Q: The target is a sigma-70 family RNA polymerase sigma factor from Bacteroidota, possibly just one domain of it.

Target sequence: MKDKFTELLYENQGIVHKICNIYFRDRLEKEDYHQELIIQLWKAFPSFNNTSKFSTWMYRVCVNAAINITKKEKKQVTQVKLFDSNLHNLPNNDDTNCSNQEKLYEAISKLSNVDKAIITLYLDEYSYEEISEIIGISKNNTGVKIKRIKSKILKSFENGNS

Starting minibinder: GDDDLDALAAIISEKLGALEDLQERLYSAPPSEREEIFDQLMDLAWSLVILLSPEDDDSGDVKKLKSDARAAARKIYNEAEDYFFRNR

A: All the structures and binding outcomes discussed here come from computation, not measurement.

Q: What do the binder mutations Glu24→Ala and Ser47→Ala do? Glu24, in helix 1, has no lasting target contact, while Ser47, in helix 2, rests against the target's Phe157.

A: The variant ranks far lower than the starting design, with no reliable binding pose. Ser47 is the likelier cause because it sits at the interface, but the two mutations cannot be separated.

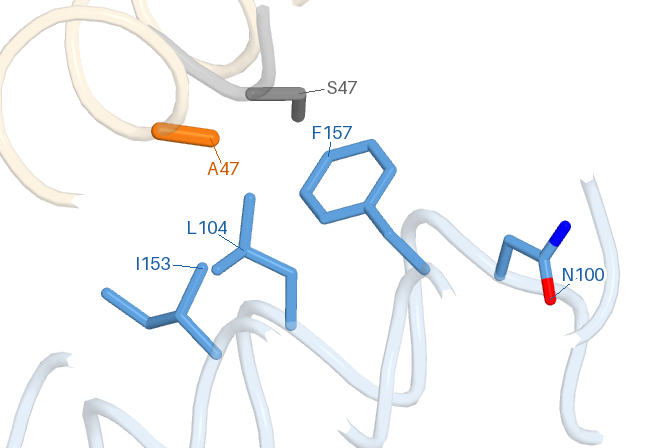
Ser47→Ala near target Asn100, Leu104, Ile153 and Phe157, with the old side chain gray, the new one orange and target residues blue. Each close-up shows one of several predicted models, with close polar atoms joined by dashes; the text goes by what most predictions agree on, which may be fewer bonds.

Q: What about Arg74→Leu with Glu81→Lys? In helix 3, Arg74 forms a salt bridge with target Glu125, and Glu81 forms one with target Lys18.

A: The predicted effect is strongly negative, and the binder's placement becomes uncertain. Leucine cannot pair with Glu125, and lysine would bring a positive charge toward Lys18, so disrupted charge pairing is a plausible reason.

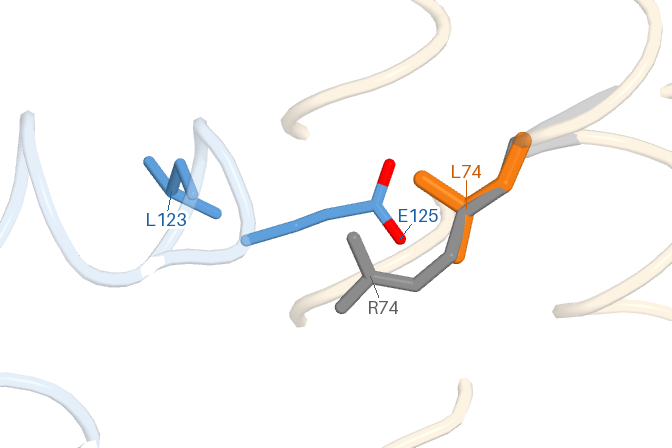
Arg74→Leu, overlaid on the parent's pose, with target Leu123 and Glu125.

Q: And Trp46→Gln with Tyr77→Trp? Trp46, in helix 2, lies against target Lys18 and Leu123; Tyr77, in helix 3, only grazes Lys18.

A: This ranks much worse, without a dependable pose. Glutamine gives up a broad nonpolar surface, and the larger ring at 77 may crowd its surroundings.

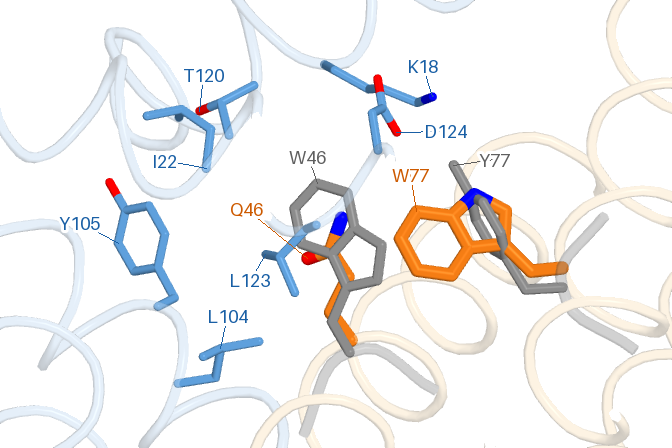
Trp46→Gln and Tyr77→Trp, with target residues including Lys18, Leu104 and Leu123.

Q: Val49, in helix 2, touches target Leu123. How does Val49→Thr fare?

A: It ranks lower. Thr49 keeps the contact, and the binder's Arg86 gains a backbone hydrogen bond with target Tyr10. Threonine is shaped like valine, so the cost may come from its hydroxyl beside a nonpolar leucine.

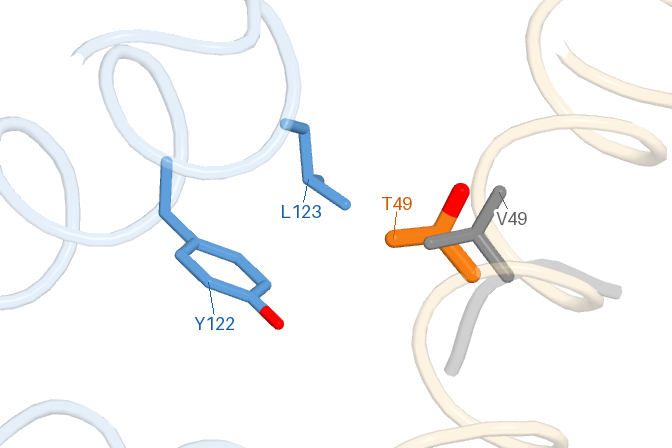
Val49→Thr beside target Tyr122 and Leu123.

Q: Suppose Ser47→Met is combined with Phe84→Trp. Ser47 meets target Phe157, and Phe84, in helix 3, brushes target His17.

A: The variant ranks far worse and has no clearly defined pose. Both side chains grow, so crowding at either site is possible.

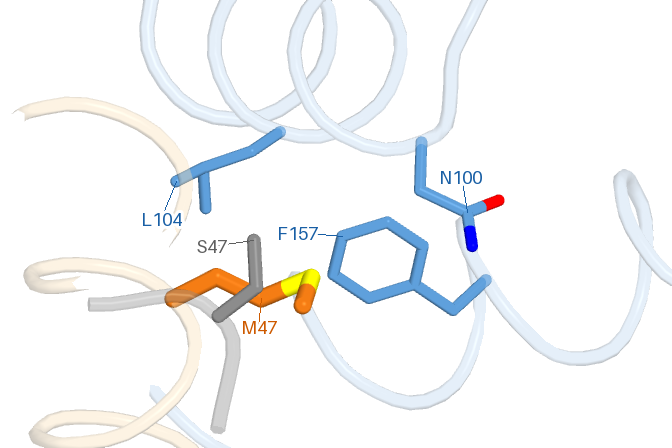
Ser47→Met near target Asn100, Leu104 and Phe157.

Q: What happens with Tyr77→Leu and Glu81→Gln? Both original residues face target Lys18, the tyrosine lightly and the glutamate through its salt bridge.

A: The predicted effect is sharply negative, with no trustworthy placement. Both neutralizing and reversing the charge at 81 accompany large drops, which suggests the salt bridge matters, though neither change comes alone.

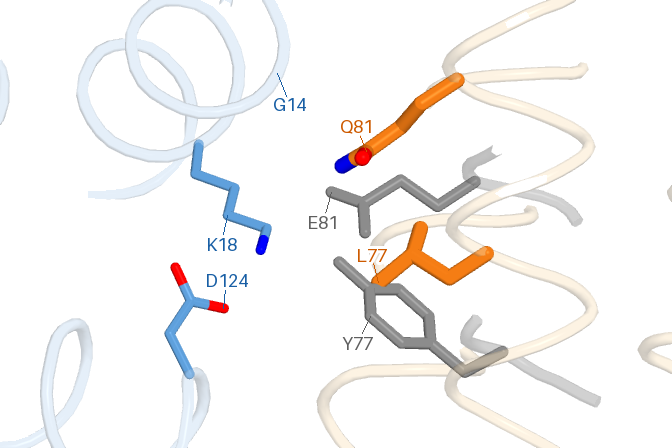
Tyr77→Leu and Glu81→Gln near target Gly14, Lys18 and Asp124.

Q: How about Gln40→Lys with Asp43→Gly, in helix 2? Gln40 skims target Gln101, while Asp43 leans on Gln101 and forms a salt bridge with target Arg25.

A: This ranks higher and becomes the parent. Lys40 contacts target Cys98, Gly43 lightly touches Gln101, Leu104 and Tyr105, and the binder's Ser53 gains a hydrogen bond to target Lys150. The Arg25 bridge appears dispensable. Removing the side chain at 43 may let the helix settle closer, although Lys40 could also contribute.

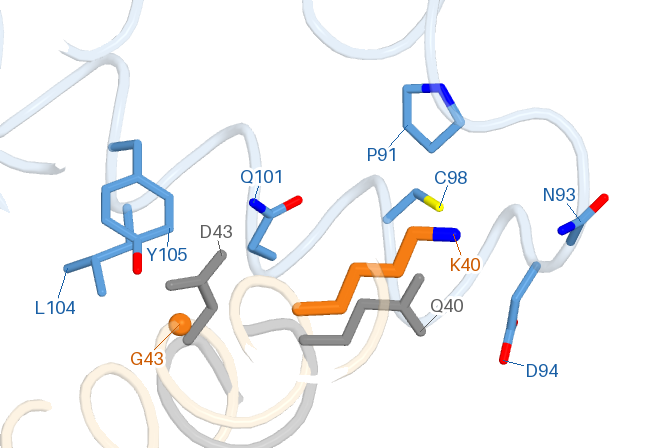
Gln40→Lys and Asp43→Gly, with target residues including Cys98, Gln101, Leu104 and Tyr105.

Q: What do Leu22→Tyr and Phe85→Pro change? Leu22, in helix 1, makes no consistent target contact; Phe85, in helix 3, covers target Gln13, Gly14 and His17.

A: The ranking is about level, so the parent stays. Tyr22 hydrogen-bonds to target Asp95, and Pro85 retains Gln13 and Gly14 but loses His17. Elsewhere, the binder's Gly43 gains a backbone hydrogen bond with target Tyr105, while Asp39 loses its bond to target Asn21. Gains and losses may cancel.

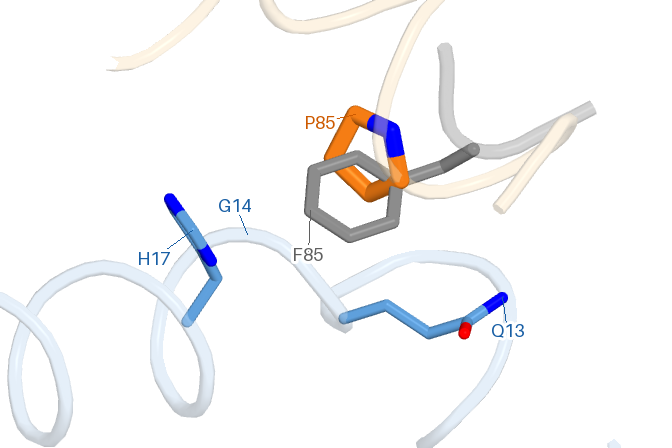
Phe85→Pro beside target Gln13, Gly14 and His17.

Q: Ile50, in helix 2, nestles among target Leu123, Ile153 and Leu154. What does Ile50→Tyr do?

A: It ranks far lower. Tyr50 hydrogen-bonds to the target backbone at Lys150 and Leu154 but loses Leu123, and the binder's Leu51 leaves target Phe157. The large, polar-tipped ring probably fits this nonpolar patch poorly, despite the added hydrogen bonds.

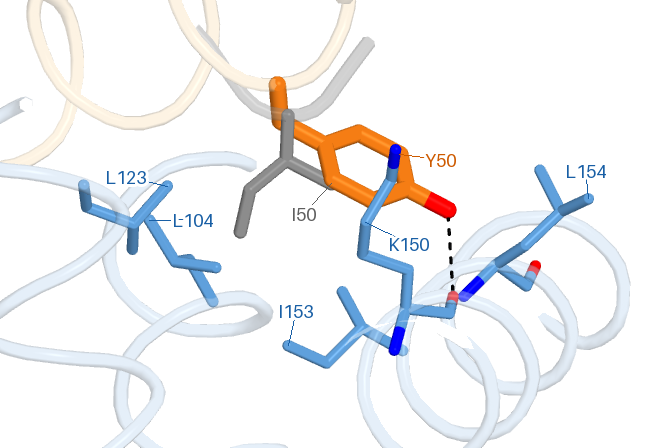
Ile50→Tyr among target Leu104, Leu123, Lys150, Ile153 and Leu154.

Q: And Ile50→Val, at the same patch, with Leu51→Met, whose leucine rests on target Phe157?

A: The predicted effect is roughly neutral, and the parent is retained. Val50 holds Ile153 and Leu154 without Leu123, while Met51 just reaches Leu154. Valine keeps isoleucine's branching near the backbone, which may explain the tolerance.

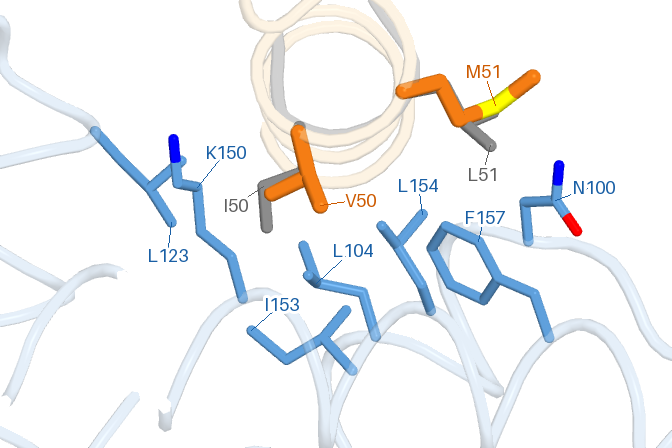
Ile50→Val and Leu51→Met, with target residues including Leu123, Ile153, Leu154 and Phe157.

Q: What about Trp46→Met with Ser47→Leu? In this parent, Trp46 spans target Lys18, Ile22, Leu104 and Leu123, and Ser47 still meets Phe157.

A: The pair ranks much worse. Met46 contacts Leu104, Tyr105 and Leu123 but leaves Lys18 and Ile22, and Leu47 touches Asn100 and Phe157. The binder's Glu81 also loses its salt bridge to Lys18. Methionine may be too slim to replace the ring, or leucine too bulky for position 47.

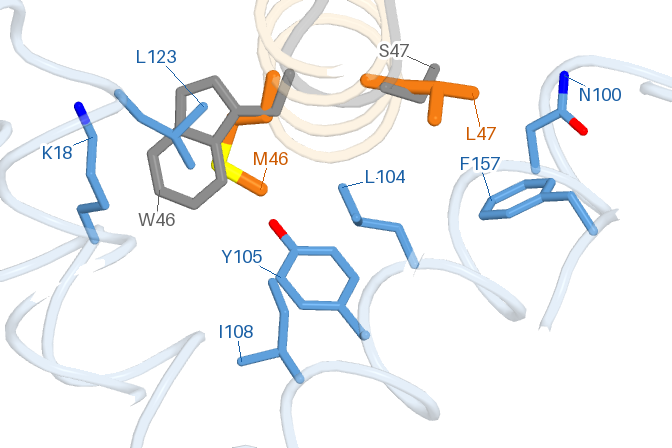
Trp46→Met and Ser47→Leu, with target residues including Lys18, Leu104, Leu123 and Phe157.

Q: Phe38, in helix 2, sits against target His17. How does Phe38→Tyr compare?

A: The predicted effect is positive, and the mutation is carried forward. Tyr38 only grazes His17 and Lys18, so its own contacts do not explain the gain. The binder's Arg70 and Asn78 acquire hydrogen bonds to target Tyr122 and Glu125, respectively, suggesting a shift in seating, though Val49 loses Leu123.

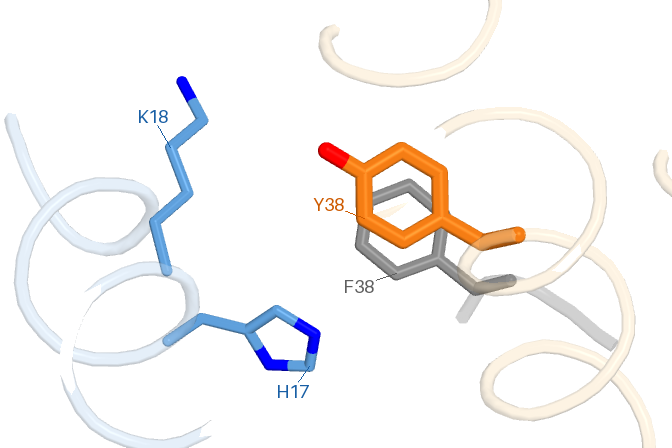
Phe38→Tyr beside target His17 and Lys18.

Q: What follows from Met42→Glu with Trp46→Met? Met42, in helix 2, brushes target Lys18 and Tyr105. Trp46 now lies on Leu104 and Leu123 and hydrogen-bonds to the Leu123 backbone.

A: The variant ranks lower. Glu42 makes only glancing contacts, and Met46 keeps the nonpolar packing but cannot donate that hydrogen bond. The binder's Arg70 and Asn78 hydrogen bonds and Glu81 salt bridge also vanish. That bridge disappears in both Met46 variants, so the tryptophan may help position helix 3.

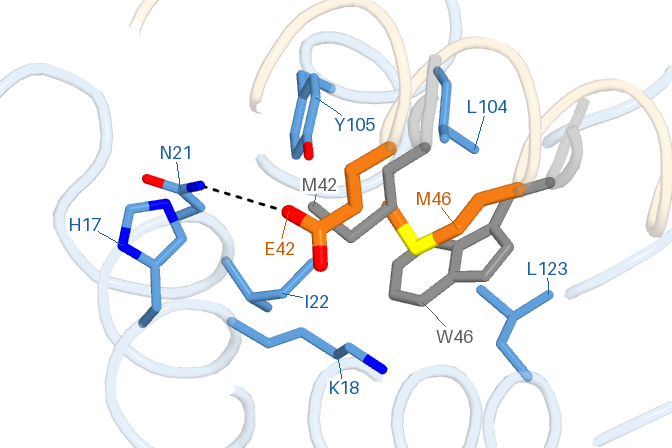
Met42→Glu and Trp46→Met, with target residues including Lys18, Tyr105 and Leu123.

Q: And Tyr38→Phe with Asp39→Glu? Tyr38 lightly touches target His17 and Lys18, while Asp39 hydrogen-bonds to His17 and Asn21.

A: The ranking hardly moves, and neither mutation is kept. Phe38 rests on His17. The longer Glu39 retains the His17 bond, loses Asn21 and forms salt bridges with target Arg25 and Lys30, which might offset giving up the tyrosine.

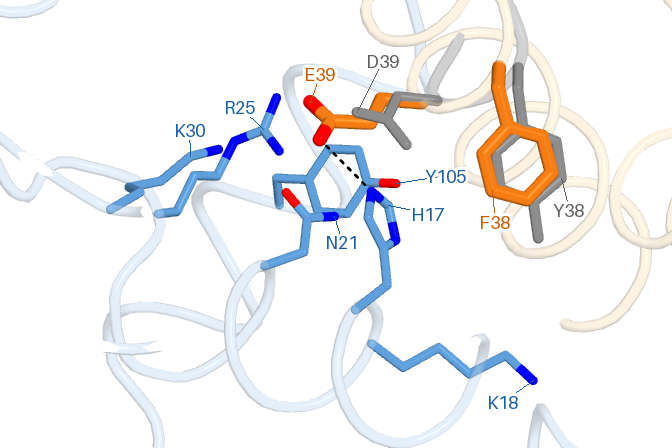
Tyr38→Phe and Asp39→Glu, with target residues including His17, Asn21, Arg25 and Lys30.

Q: What about Met42→Glu with Leu44→Thr? Met42 has its light contacts with target Lys18 and Tyr105, and Leu44, also in helix 2, skims Gln101.

A: This ranks better and becomes the parent. Glu42 hydrogen-bonds to Tyr105 and Thr44 still skims Gln101, while the binder's Arg70 loses its bond to target Tyr122. A carboxylate suits a tyrosine hydroxyl, but Thr44 may share the credit. The result also points to Trp46→Met as the likelier problem in the earlier Glu42 variant.

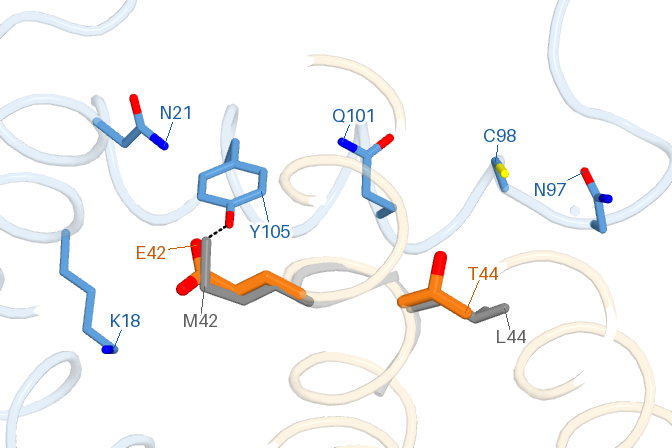
Met42→Glu and Leu44→Thr, with target residues including Lys18, Gln101 and Tyr105.

Q: How do Glu36→Ala and Ile50→Leu fare? Glu36, in helix 2, has no persistent target contact, and Ile50 sits among target Leu123, Ile153 and Leu154.

A: The predicted effect is negative, so the parent stands. Ala36 likewise stays clear of the target. Leu50 touches Lys150 and Leu154 but loses Leu123 and Ile153, and the binder's Ser47 leaves target Asn100 and Leu104. Leucine's different branching probably fits less well, though an indirect effect of Ala36 remains possible.

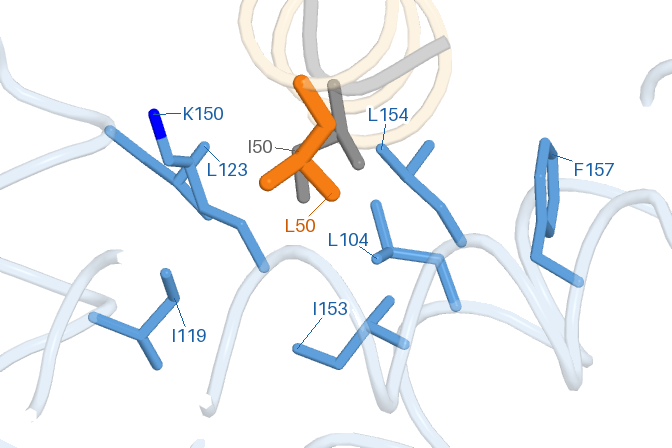
Ile50→Leu, with target residues including Leu123, Lys150, Ile153 and Leu154.

Q: Which design is best overall?

A: The one carrying Phe38→Tyr, Gln40→Lys, Met42→Glu, Asp43→Gly and Leu44→Thr, all in helix 2. It ranks far higher than the start, and its interface is confidently predicted.

Final sequence: GDDDLDALAAIISEKLGALEDLQERLYSAPPSEREEIYDKLEGTAWSLVILLSPEDDDSGDVKKLKSDARAAARKIYNEAEDYFFRNR

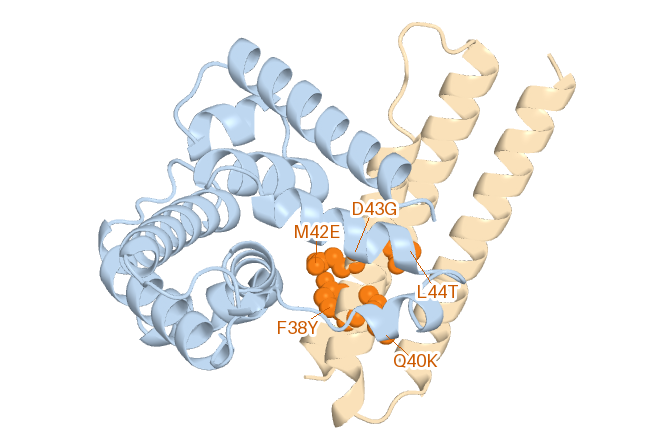
The final complex, with the target pale blue, the binder pale orange and side chains that differ from the start as orange spheres.

Q: What does this target want from a binder?

A: The predictions favor a nonpolar center on helix 2: tryptophan at 46 against target Lys18, Leu104 and Leu123, isoleucine or perhaps valine at 50 against Ile153 and Leu154, and valine over threonine at 49. Serine at 47 seems worth keeping, although its replacements all come with another mutation.

Around that center, they favor complementary polar groups. The binder's Arg74 and Asn78 meet target Glu125, Tyr77 and Glu81 meet Lys18, Asp39 meets His17 and Asn21, Glu42 meets Tyr105, and Ser53 meets Lys150. Tyrosine at 38 helps, as do Lys40 with Gly43 and Glu42 with Thr44, judged as pairs.

The predictions argue against tyrosine, and probably leucine, at 50, against replacing Trp46, and against removing or reversing the charges at 74 and 81, with the last two cautions resting on paired mutations. Extra hydrogen bonds do not appear to make up for a poor fit at the nonpolar center.